An antibody Fv against the CBM21 domain of Rhizopus oryzae glucoamylase 1

The target was CBM21, the starch-binding domain of glucoamylase 1 from Rhizopus oryzae. All structures and effects described here were computed, and none was measured in a laboratory. Residues are numbered sequentially along each chain, not by an antibody scheme.

Target sequence: ASIPSSASVQLDSYNYDGSTFSGKIYVKNIAYSKKVTVIYADGSDNWNNNGNTIAASYSAPISGSNYEYWTFSASINGIKEFYIKYEVSGKTYYDNNNSANYQVS

Starting design: VH: QVQLVQSGAEVKKPGASVKVSCKASGYTFTNYVMHWVRQAPGQGLEWMGYIDPKDGEAKYAQNFQDRVTMTRDTSISTAYMELSRLRSDDTAVYYCARIDPDIDSDALEYWGQGTTVTVSS VL: DIVMSQSPSSLSASVGDRVTITCKSSQSLGYSEDGEQHLAWYQQKPGKSPKLLIYWGSTRASGVPDRFSGSGSGTDFTLTISSLQPEDFATYYCQQIYRAPTFGQGTKLEIK

The predicted pose of the binder on its target:
């Protein structure tokens, strides 16, 4: 995907090779104290009461914009779908792919 | 209404540690990160790090990374900053500070009264 | 880390004067068309905690008088006090919060 025009958080890309799930996220630099979490459903589409989480980490600024890259990587034995939660300044933003979530084939 | 009340002044020897407390009231302690900033005599302000009281995760300024520990006790709405292996240039006033939730920024609206730490032989 | 340089280090002025204090960052503090600059200004009087004056480069914090204004973008920022009052003699700090926060070294404003 390309840099968002207005979204505070948006997936750029992901990869799953059957064991390692990883990706890059556009995060708007609203404030320094950020928490970005990938929330996923396992291969049986079980969210475990949103306990299936991966913490993303700051990676790099994106030159000429108010966005930055955050990345995640985890060993996951199965994943069917996911969305992204971004917490900053006491507010929460989501990228849930227009309520469809991101489907992992 | 938001108040941040810090522990009293400390005098320490080089090589010791100091633990400063910051008791919060007037808001839900676990909803906002707590920042720590120090100021050496006659000098400017220096950011030390923050702690998220919800889960205890902290981020530290690079030059304090190996000597500072930030903790909290949610049962008494209190944050702590501990600085170890003290040197004379750690003599400073130490502040806790918090954002205003209405300004969507890490600019620091609420400050404790400061805790003077003197490190001398 | 982003380095913040304030100018001047000190100045003397009289009540009623207009003063400006500048702050320069080693990197841009914002790129938004809406002017979101990750720059704050603080006032500090001796023996007191800092007081937030300006955030987002130009937005006054609650309760801050209209004579205080912030301006600038990218790497160059200015705090202006349009008509000094006796209570304005203090030290002023800029702070970037684009990355791990850093402060300017301060500008001491003294009565002439």
């Amino acid at each position: 995907a390309s840099i968002p025009s207005s979204a505070s958080v948006q997936l750029d890309s992901y990869n799953y090779d059957g064991s390692t799930f990883s990706g890059k996220i556009y995060v708007k630099n609203i404030a320094y104290s950020k928490k970005v979490t990938v929330i996923y459903a396992d291969g049986s589409d079980n969210w475990n009461n949103n306990g299936n989480t991966i913490a993303a980490s700051y990676s790099a600024p994106i030159s000429g914009s108010n966005y930055e890259y955050w990345t995640f990587s985890a060993s996951i034995n199965g994943i069917k779908e996911f969305y992204i939660k971004y917490e900053v300044s006491g507010k929460t933003y989501y990228d849930n792919n227009n309520s469809a979530n991101y489907q992992v084939s | 209404q938001v108040q941040l009340v810090q522990s009293g002044a400390e005098v320490k020897k080089p090589g010791a540690s100091v633990k400063v407390s910051c008791k919060a009231s007037g808001y839900t302690f676990t909803n906002y990160v707590m920042h720590w900033v120090r100021q050496a005599p006659g000098q400017g302000l220096e950011w030390m790090g923050y702690i998220d009281p919800k889960d205890g995760e902290a981020k530290y300024a690079q030059n304090f990374q190996d000597r500072v520990t930030m903790t909290r006790d949610t049962s008494i709405s209190t944050a702590y900053m501990e600085l170890s292996r003290l040197r004379s240039d750690d003599t400073a006033v130490y502040y806790c500070a918090r954002i205003d939730p209405d300004i969507d920024s890490d600019a620091l609206e609420y400050w404790g009264q400061g805790t003077t730490v003197t490190v001398s032989s | 880390d982003i380095v913040m340089s304030q100018s001047p280090s000190s100045l003397s002025a009289s009540v009623g004067d207009r003063v400006t204090i500048t702050c320069k960052s080693s990197q841009s503090l914002g790129y938004s068309e809406d002017g979101e600059q990750h720059l704050a200004w603080y006032q500090q009087k001796p023996g007191k905690s800092p007081k937030l004056l300006i955030y987002w480069g130009s937005t006054r914090a609650s309760g801050v008088p209209d004579r205080f204004s912030g301006s600038g973008s990218g790497t160059d920022f200015t705090l202006t006090i349009s008509s000094l009052q006796p209570e304005d003699f203090a030290t002023y700090y800029c702070q970037q919060i684009y990355r791990a926060p850093t402060f300017g070294q301060g500008t001491k404003l003294e009565i002439k």

The starting Fv sat over the target loop running from Asn29 to Ser33. Target Tyr32 lay among VH Trp47, Tyr50 and Asp106 and VL Ala100 and Pro101, while VH Asp106 and VL His38 made hydrogen bonds to the loop's backbone. Salt bridges flanked this centre, joining VH Asp52 and Asp55 to target Lys35, VH Asp104 to target Lys91, and VL Arg99 to target Glu68. VL Tyr31 rested on a second target loop at Gly64 and Ser65.

1. The first mutant combined VH Y50T with VL G30Y and A100M. VH Tyr50 had lain against target Tyr32 and Ser33, VL Ala100 had also met Tyr32, and VL Gly30 had grazed target Asn66. Predicted affinity fell far below that of the starting design. The complex could not be modelled reliably, so disruption around target Tyr32 was only one possible cause.

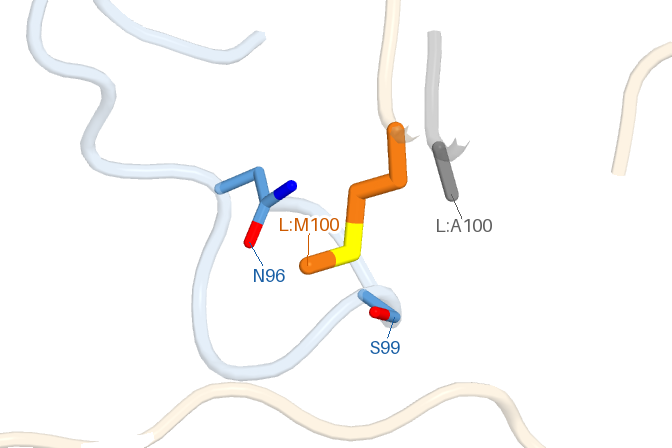
VL A100M is shown near target Asn96 and Ser99, with the old binder laid onto the new pose, the old side chain gray, the new one orange and target residues blue. Throughout, dashed lines are the polar contacts of just the one model drawn; the description keeps to bonds found in a majority of the models.

2. VH E57D and S105G were tried with VL H38F. VH Glu57 had brushed target Lys35, and the VH Ser105 backbone had hydrogen-bonded to target Ser89. VL His38 had rested on target Asn29 and Ile30, bonding to the Asn29 backbone. The set was predicted to be neutral, and the starting design stayed. Phenylalanine lost the histidine's hydrogen bond, but glycine made a backbone-to-backbone bond with target Ile30, so gains and losses may have cancelled.

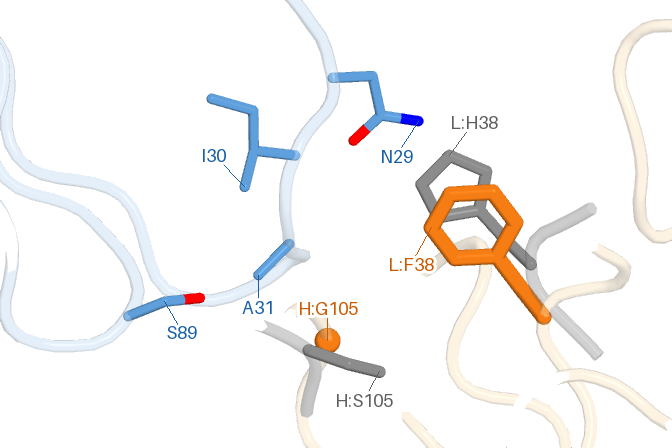
VL H38F and VH S105G are shown with target Asn29, Ile30, Ala31 and Ser89.

3. VH Y32L and D104E replaced a tyrosine with no lasting target contact and an aspartate paired with target Lys91. The mutant was predicted to improve binding and became the best design so far. VH Glu104 now lay against Lys91, and VH Leu32 lightly touched target Ser89 and Gly90. Glutamate's extra methylene may have fitted better along the lysine, although neither substitution was tested alone.

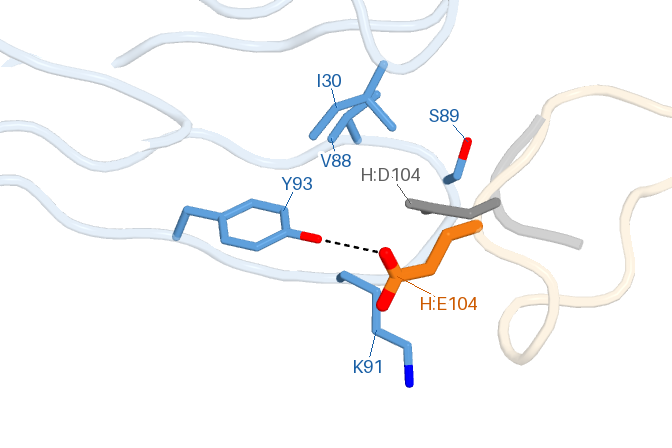
VH D104E is shown with target Ile30, Val88, Ser89, Lys91 and Tyr93.

4. VH E109A removed a CDR-H3 charge that had made no consistent contact with the target. Predicted affinity hardly moved, and the substitution was not kept. Alanine also stayed clear of the target, which probably explained the tolerance, though some hydrogen bonds appeared elsewhere.

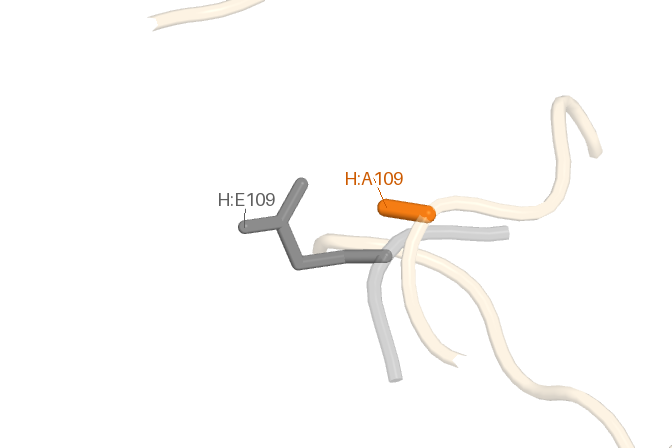
VH E109A is shown, with no target residue near enough to draw.

5. VL R99H exchanged the arginine that had formed a salt bridge with target Glu68. It was predicted to be neutral and was set aside. Histidine only skimmed target Tyr32 and Tyr58, while VL Ser32 and Glu36 gained hydrogen bonds to target Asn66. Either the bridge contributed little or the new bonds made up for it.

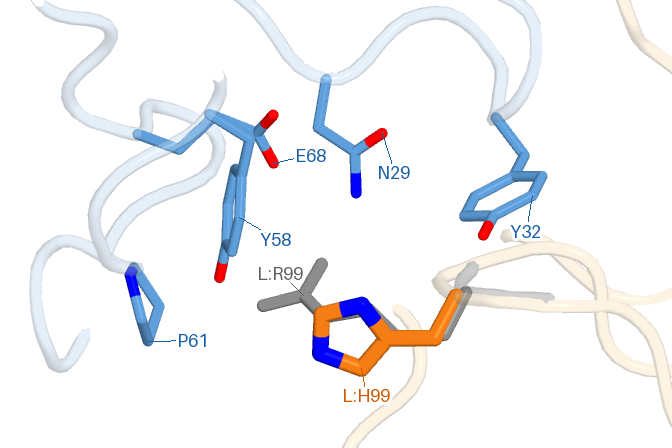
VL R99H is shown with target Asn29, Tyr32, Tyr58, Pro61 and Glu68.

6. VH Y50Q and VL A100R altered two residues that had pressed against target Tyr32, the former also against Ser33. Predicted binding was about the same, and neither was retained. Both new side chains still met Tyr32, and the glutamine hydrogen-bonded to Ser33, while VH Asp106 lost bonds to that loop. The methylene groups of glutamine and arginine may have offered the target ring an adequate replacement surface.

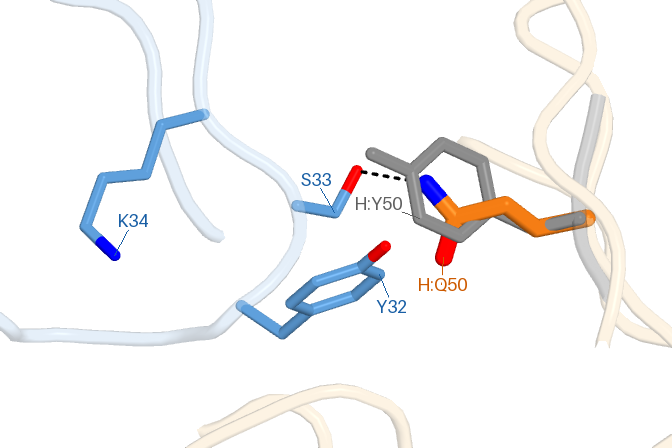
VH Y50Q is shown with target Tyr32, Ser33 and Lys34.

7. VH D55Q and D102W removed two acids: Asp55 had been paired with target Lys35, and Asp102 had just reached target Lys91. The pair was predicted to impair binding and was dropped. Glutamine hydrogen-bonded to Lys35, and tryptophan made little contact despite its size. Salt bridges from VH Asp52 to target Lys35 and from VH Lys54 to target Glu87 also disappeared. This patch may have lost charge pairing with too little in return, but the tryptophan could equally have been responsible.

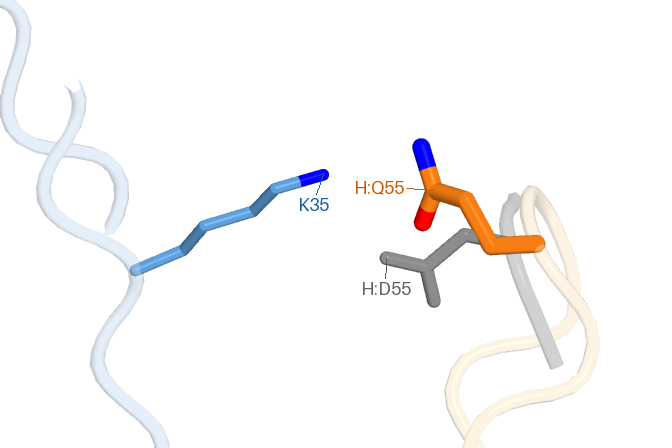
VH D55Q is shown with target Lys35.

8. VH D106V was paired with VL H38M. In the best design so far, VH Asp106 lay against target Ala31 and hydrogen-bonded to Ser33, Ser89 and the backbone of Tyr32 and Ser33, while VL His38 held target Asn29 and Ile30. The mutant was predicted to be strongly deleterious. No trustworthy pose emerged, but placing nonpolar side chains at both positions plausibly deprived the loop of hydrogen-bond partners.

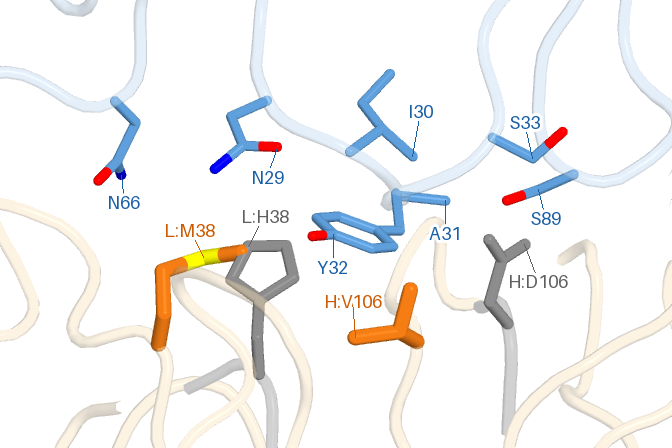
VH D106V and VL H38M are shown with target Asn29 to Ser33, Asn66 and Ser89.

9. VH I99L and P101Y came with VL H38I. VH Ile99 had rested on target Ser89, VH Pro101 had grazed Ser89 and Lys91, and VL His38 had bonded to the target Asn29 backbone. Predicted affinity fell steeply. Leucine kept the Ser89 contact and tyrosine reached target Gly90, but isoleucine scarcely met Asn29, and neighbouring CDR-L1 residues took up new contacts. That rearrangement may have been costly, though the three effects could not be separated.

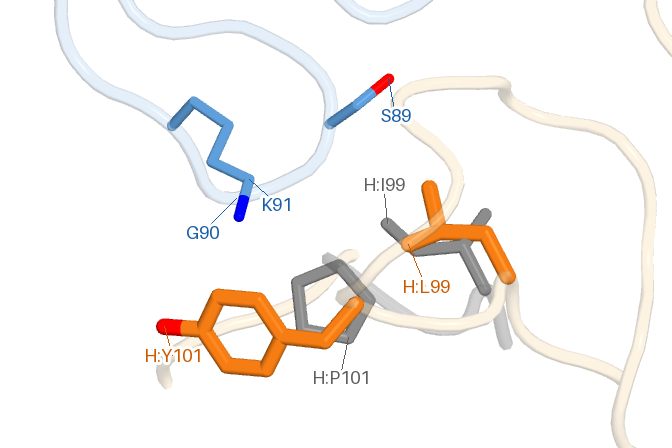
VH P101Y and I99L are shown with target Ser89, Gly90 and Lys91.

10. VL Y98T shortened a residue whose backbone had hydrogen-bonded to target Asn29. The substitution was predicted to be deleterious, so tyrosine stayed. The backbone bond survived, but VH Asp106 lost its bonds to target Ser33, and VL Arg99 came near the like charge of target Lys34. The ring may have helped position its neighbours, since direct contacts did not explain the result.

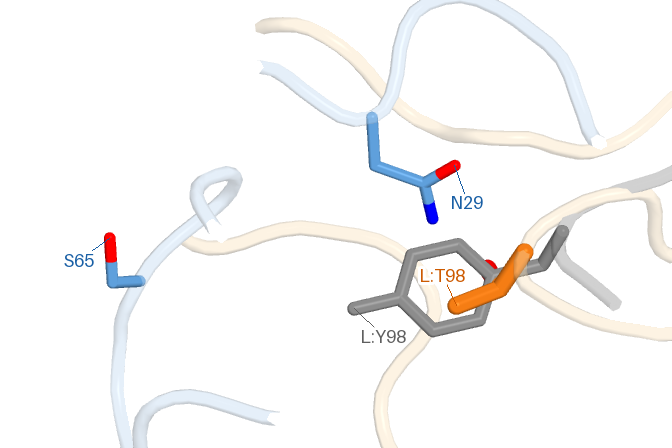
VL Y98T is shown with target Asn29 and Ser65.

11. VH D106W was combined with VL E36Y and H38Y. VH Asp106 and VL His38 had both bonded to the central target loop, whereas VL Glu36 had no regular partner. The combination was predicted to impair binding severely. The Fv could not be placed with confidence, and large rings may have crowded a site previously occupied by compact polar groups.

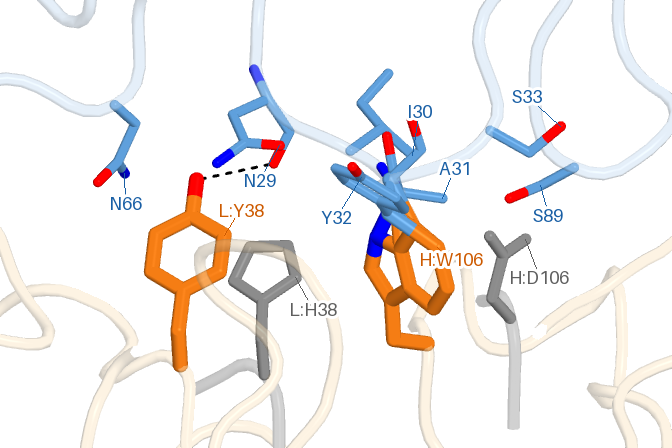
VH D106W and VL H38Y are shown with target Asn29 to Ser33, Asn66 and Ser89.

12. VH D55Y, made alone, replaced an aspartate salt-bridged to target Lys35. Predicted affinity rose, and this mutant became the best design so far. Tyrosine lay against target Lys35 and Glu87 and hydrogen-bonded to Glu87, although VH Asp52 also lost its bridge to Lys35. A ring can cover the aliphatic stems of charged residues while its hydroxyl bonds to a carboxylate, which apparently outweighed the lost charge pairs.

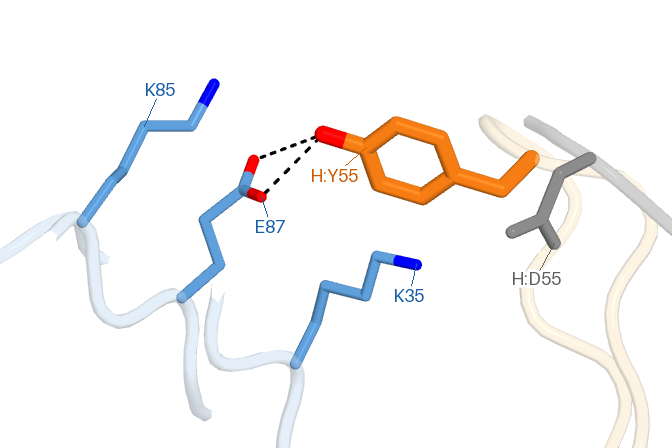
VH D55Y is shown with target Lys35, Lys85 and Glu87.

13. VH V33S, E57Q and S105Q were made together. Val33 had contacted target Ser33, Glu57 had by now formed a salt bridge with target Lys35, and the Ser105 backbone had bonded to target Ser89. A large fall in affinity was predicted, and the set was discarded. VH Ser33 and Gln105 made only glancing contacts, VH Gln57 reduced the bridge to a hydrogen bond, and VH Tyr55 no longer lay against target Glu87. Several losses probably added up.

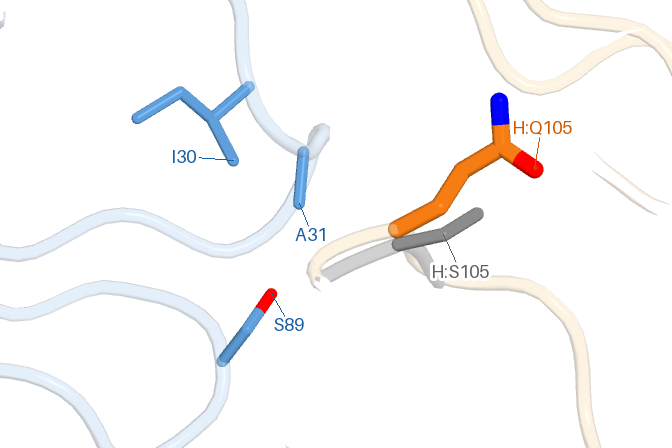
VH S105Q is shown with target Ile30, Ala31 and Ser89.

14. VH I99P and S105G were joined by VL I97Y. Both original VH residues had contacted target Ser89, and VL Ile97 had brushed target Tyr32. The mutant was predicted to be beneficial, and all three substitutions were carried forward. VH Gly105 bonded through its backbone to Ser89 and to the target Ile30 backbone, while neither VH Pro99 nor VL Tyr97 kept a target contact. VH Tyr50 replaced VH Asp106 as the hydrogen-bond partner of target Ser33. Glycine may have let the main chains approach, but it had also appeared in neutral mutant 2 and could not be given sole credit.

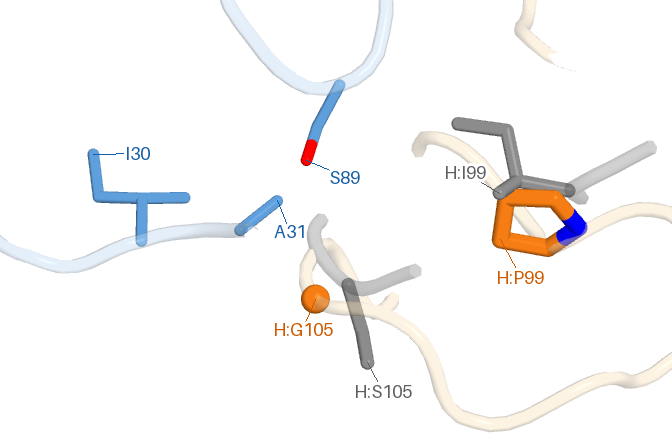
VH S105G and I99P are shown with target Ile30, Ala31 and Ser89.

15. VL R99Y replaced an arginine that now hydrogen-bonded to target Tyr58 as well as pairing with Glu68. No appreciable change in binding was predicted, and arginine remained. Tyrosine made only light contact with target Tyr32, Tyr58 and Pro61. As with histidine, the result suggested that the salt bridge was dispensable.

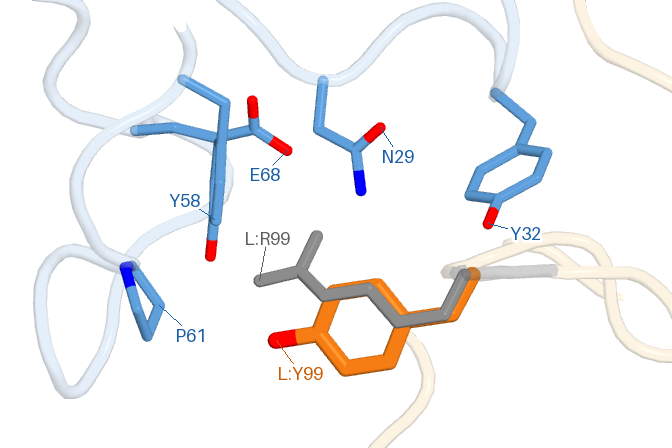
VL R99Y is shown with target Asn29, Tyr32, Tyr58, Pro61 and Glu68.

16. VL G57A added a methyl group at a CDR-L2 position without a persistent target contact. It was predicted to be neutral and was not adopted. Contacts shifted elsewhere, but the alanine stayed outside the interface, probably the reason it mattered little.

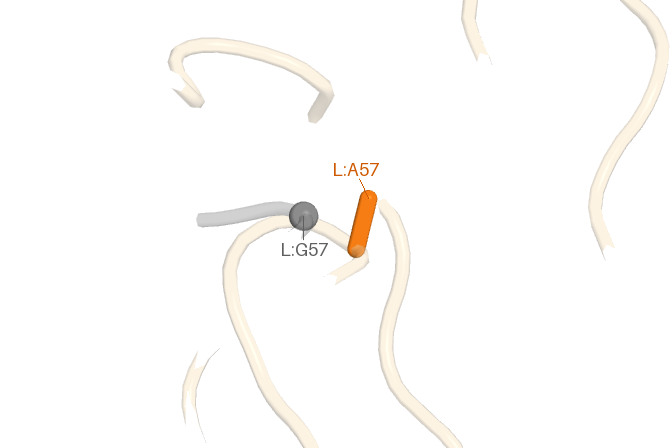
VL G57A is shown, with no target residue near enough to draw.

The best design overall was mutant 14, carrying VH Y32L, D55Y, I99P, D104E and S105G with VL I97Y. It was predicted to bind far better than the starting design, and its interface was modelled with confidence.

Final design: VH: QVQLVQSGAEVKKPGASVKVSCKASGYTFTNLVMHWVRQAPGQGLEWMGYIDPKYGEAKYAQNFQDRVTMTRDTSISTAYMELSRLRSDDTAVYYCARPDPDIEGDALEYWGQGTTVTVSS VL: DIVMSQSPSSLSASVGDRVTITCKSSQSLGYSEDGEQHLAWYQQKPGKSPKLLIYWGSTRASGVPDRFSGSGSGTDFTLTISSLQPEDFATYYCQQYYRAPTFGQGTKLEIK

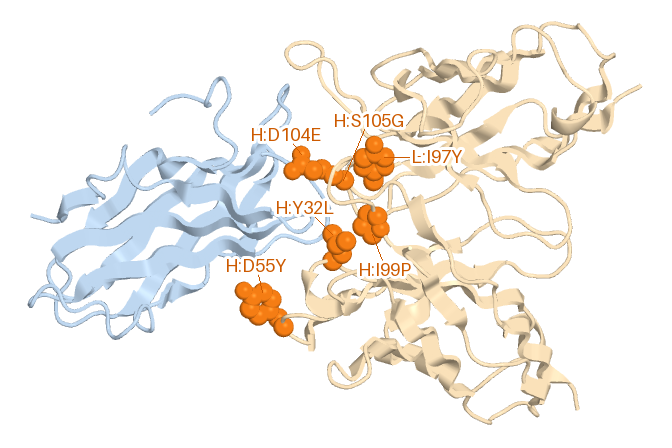
The whole final complex is shown with the target pale blue, the binder pale orange and side chains that differ from the start as orange spheres.

The predictions favored a binder that met the backbone of the target's Asn29 to Ser33 loop with hydrogen bonds. These came from compact polar side chains at VH Asp106 and VL His38 and from the main chains of VH Gly105 and VL Tyr98. Target Tyr32 was surrounded by VH Trp47, Tyr50 and Lys59 and VL Ala100. On one flank, the predictions preferred tyrosine to aspartate at VH 55, spanning target Lys35 and Glu87, with VH Glu57 and Lys54 supplying complementary charges. On another, the long acidic side chain of VH Glu104, introduced alongside VH Leu32, ended up against target Ile30, Ser89 and Lys91, pairing with the lysine and hydrogen-bonding to Tyr93.

The predictions disfavored threonine in place of VL Tyr98 and the joint replacement of VH Asp106 and VL His38 by nonpolar or aromatic residues. They also went against the combinations containing VH Thr50, Gln55 or Gln105 or VL Ile38, although none of these was isolated, and sets containing VH Gln50 or VL Phe38 were tolerated. VL 99, VL 57 and VH 109 accepted the substitutions tried with little predicted gain or cost.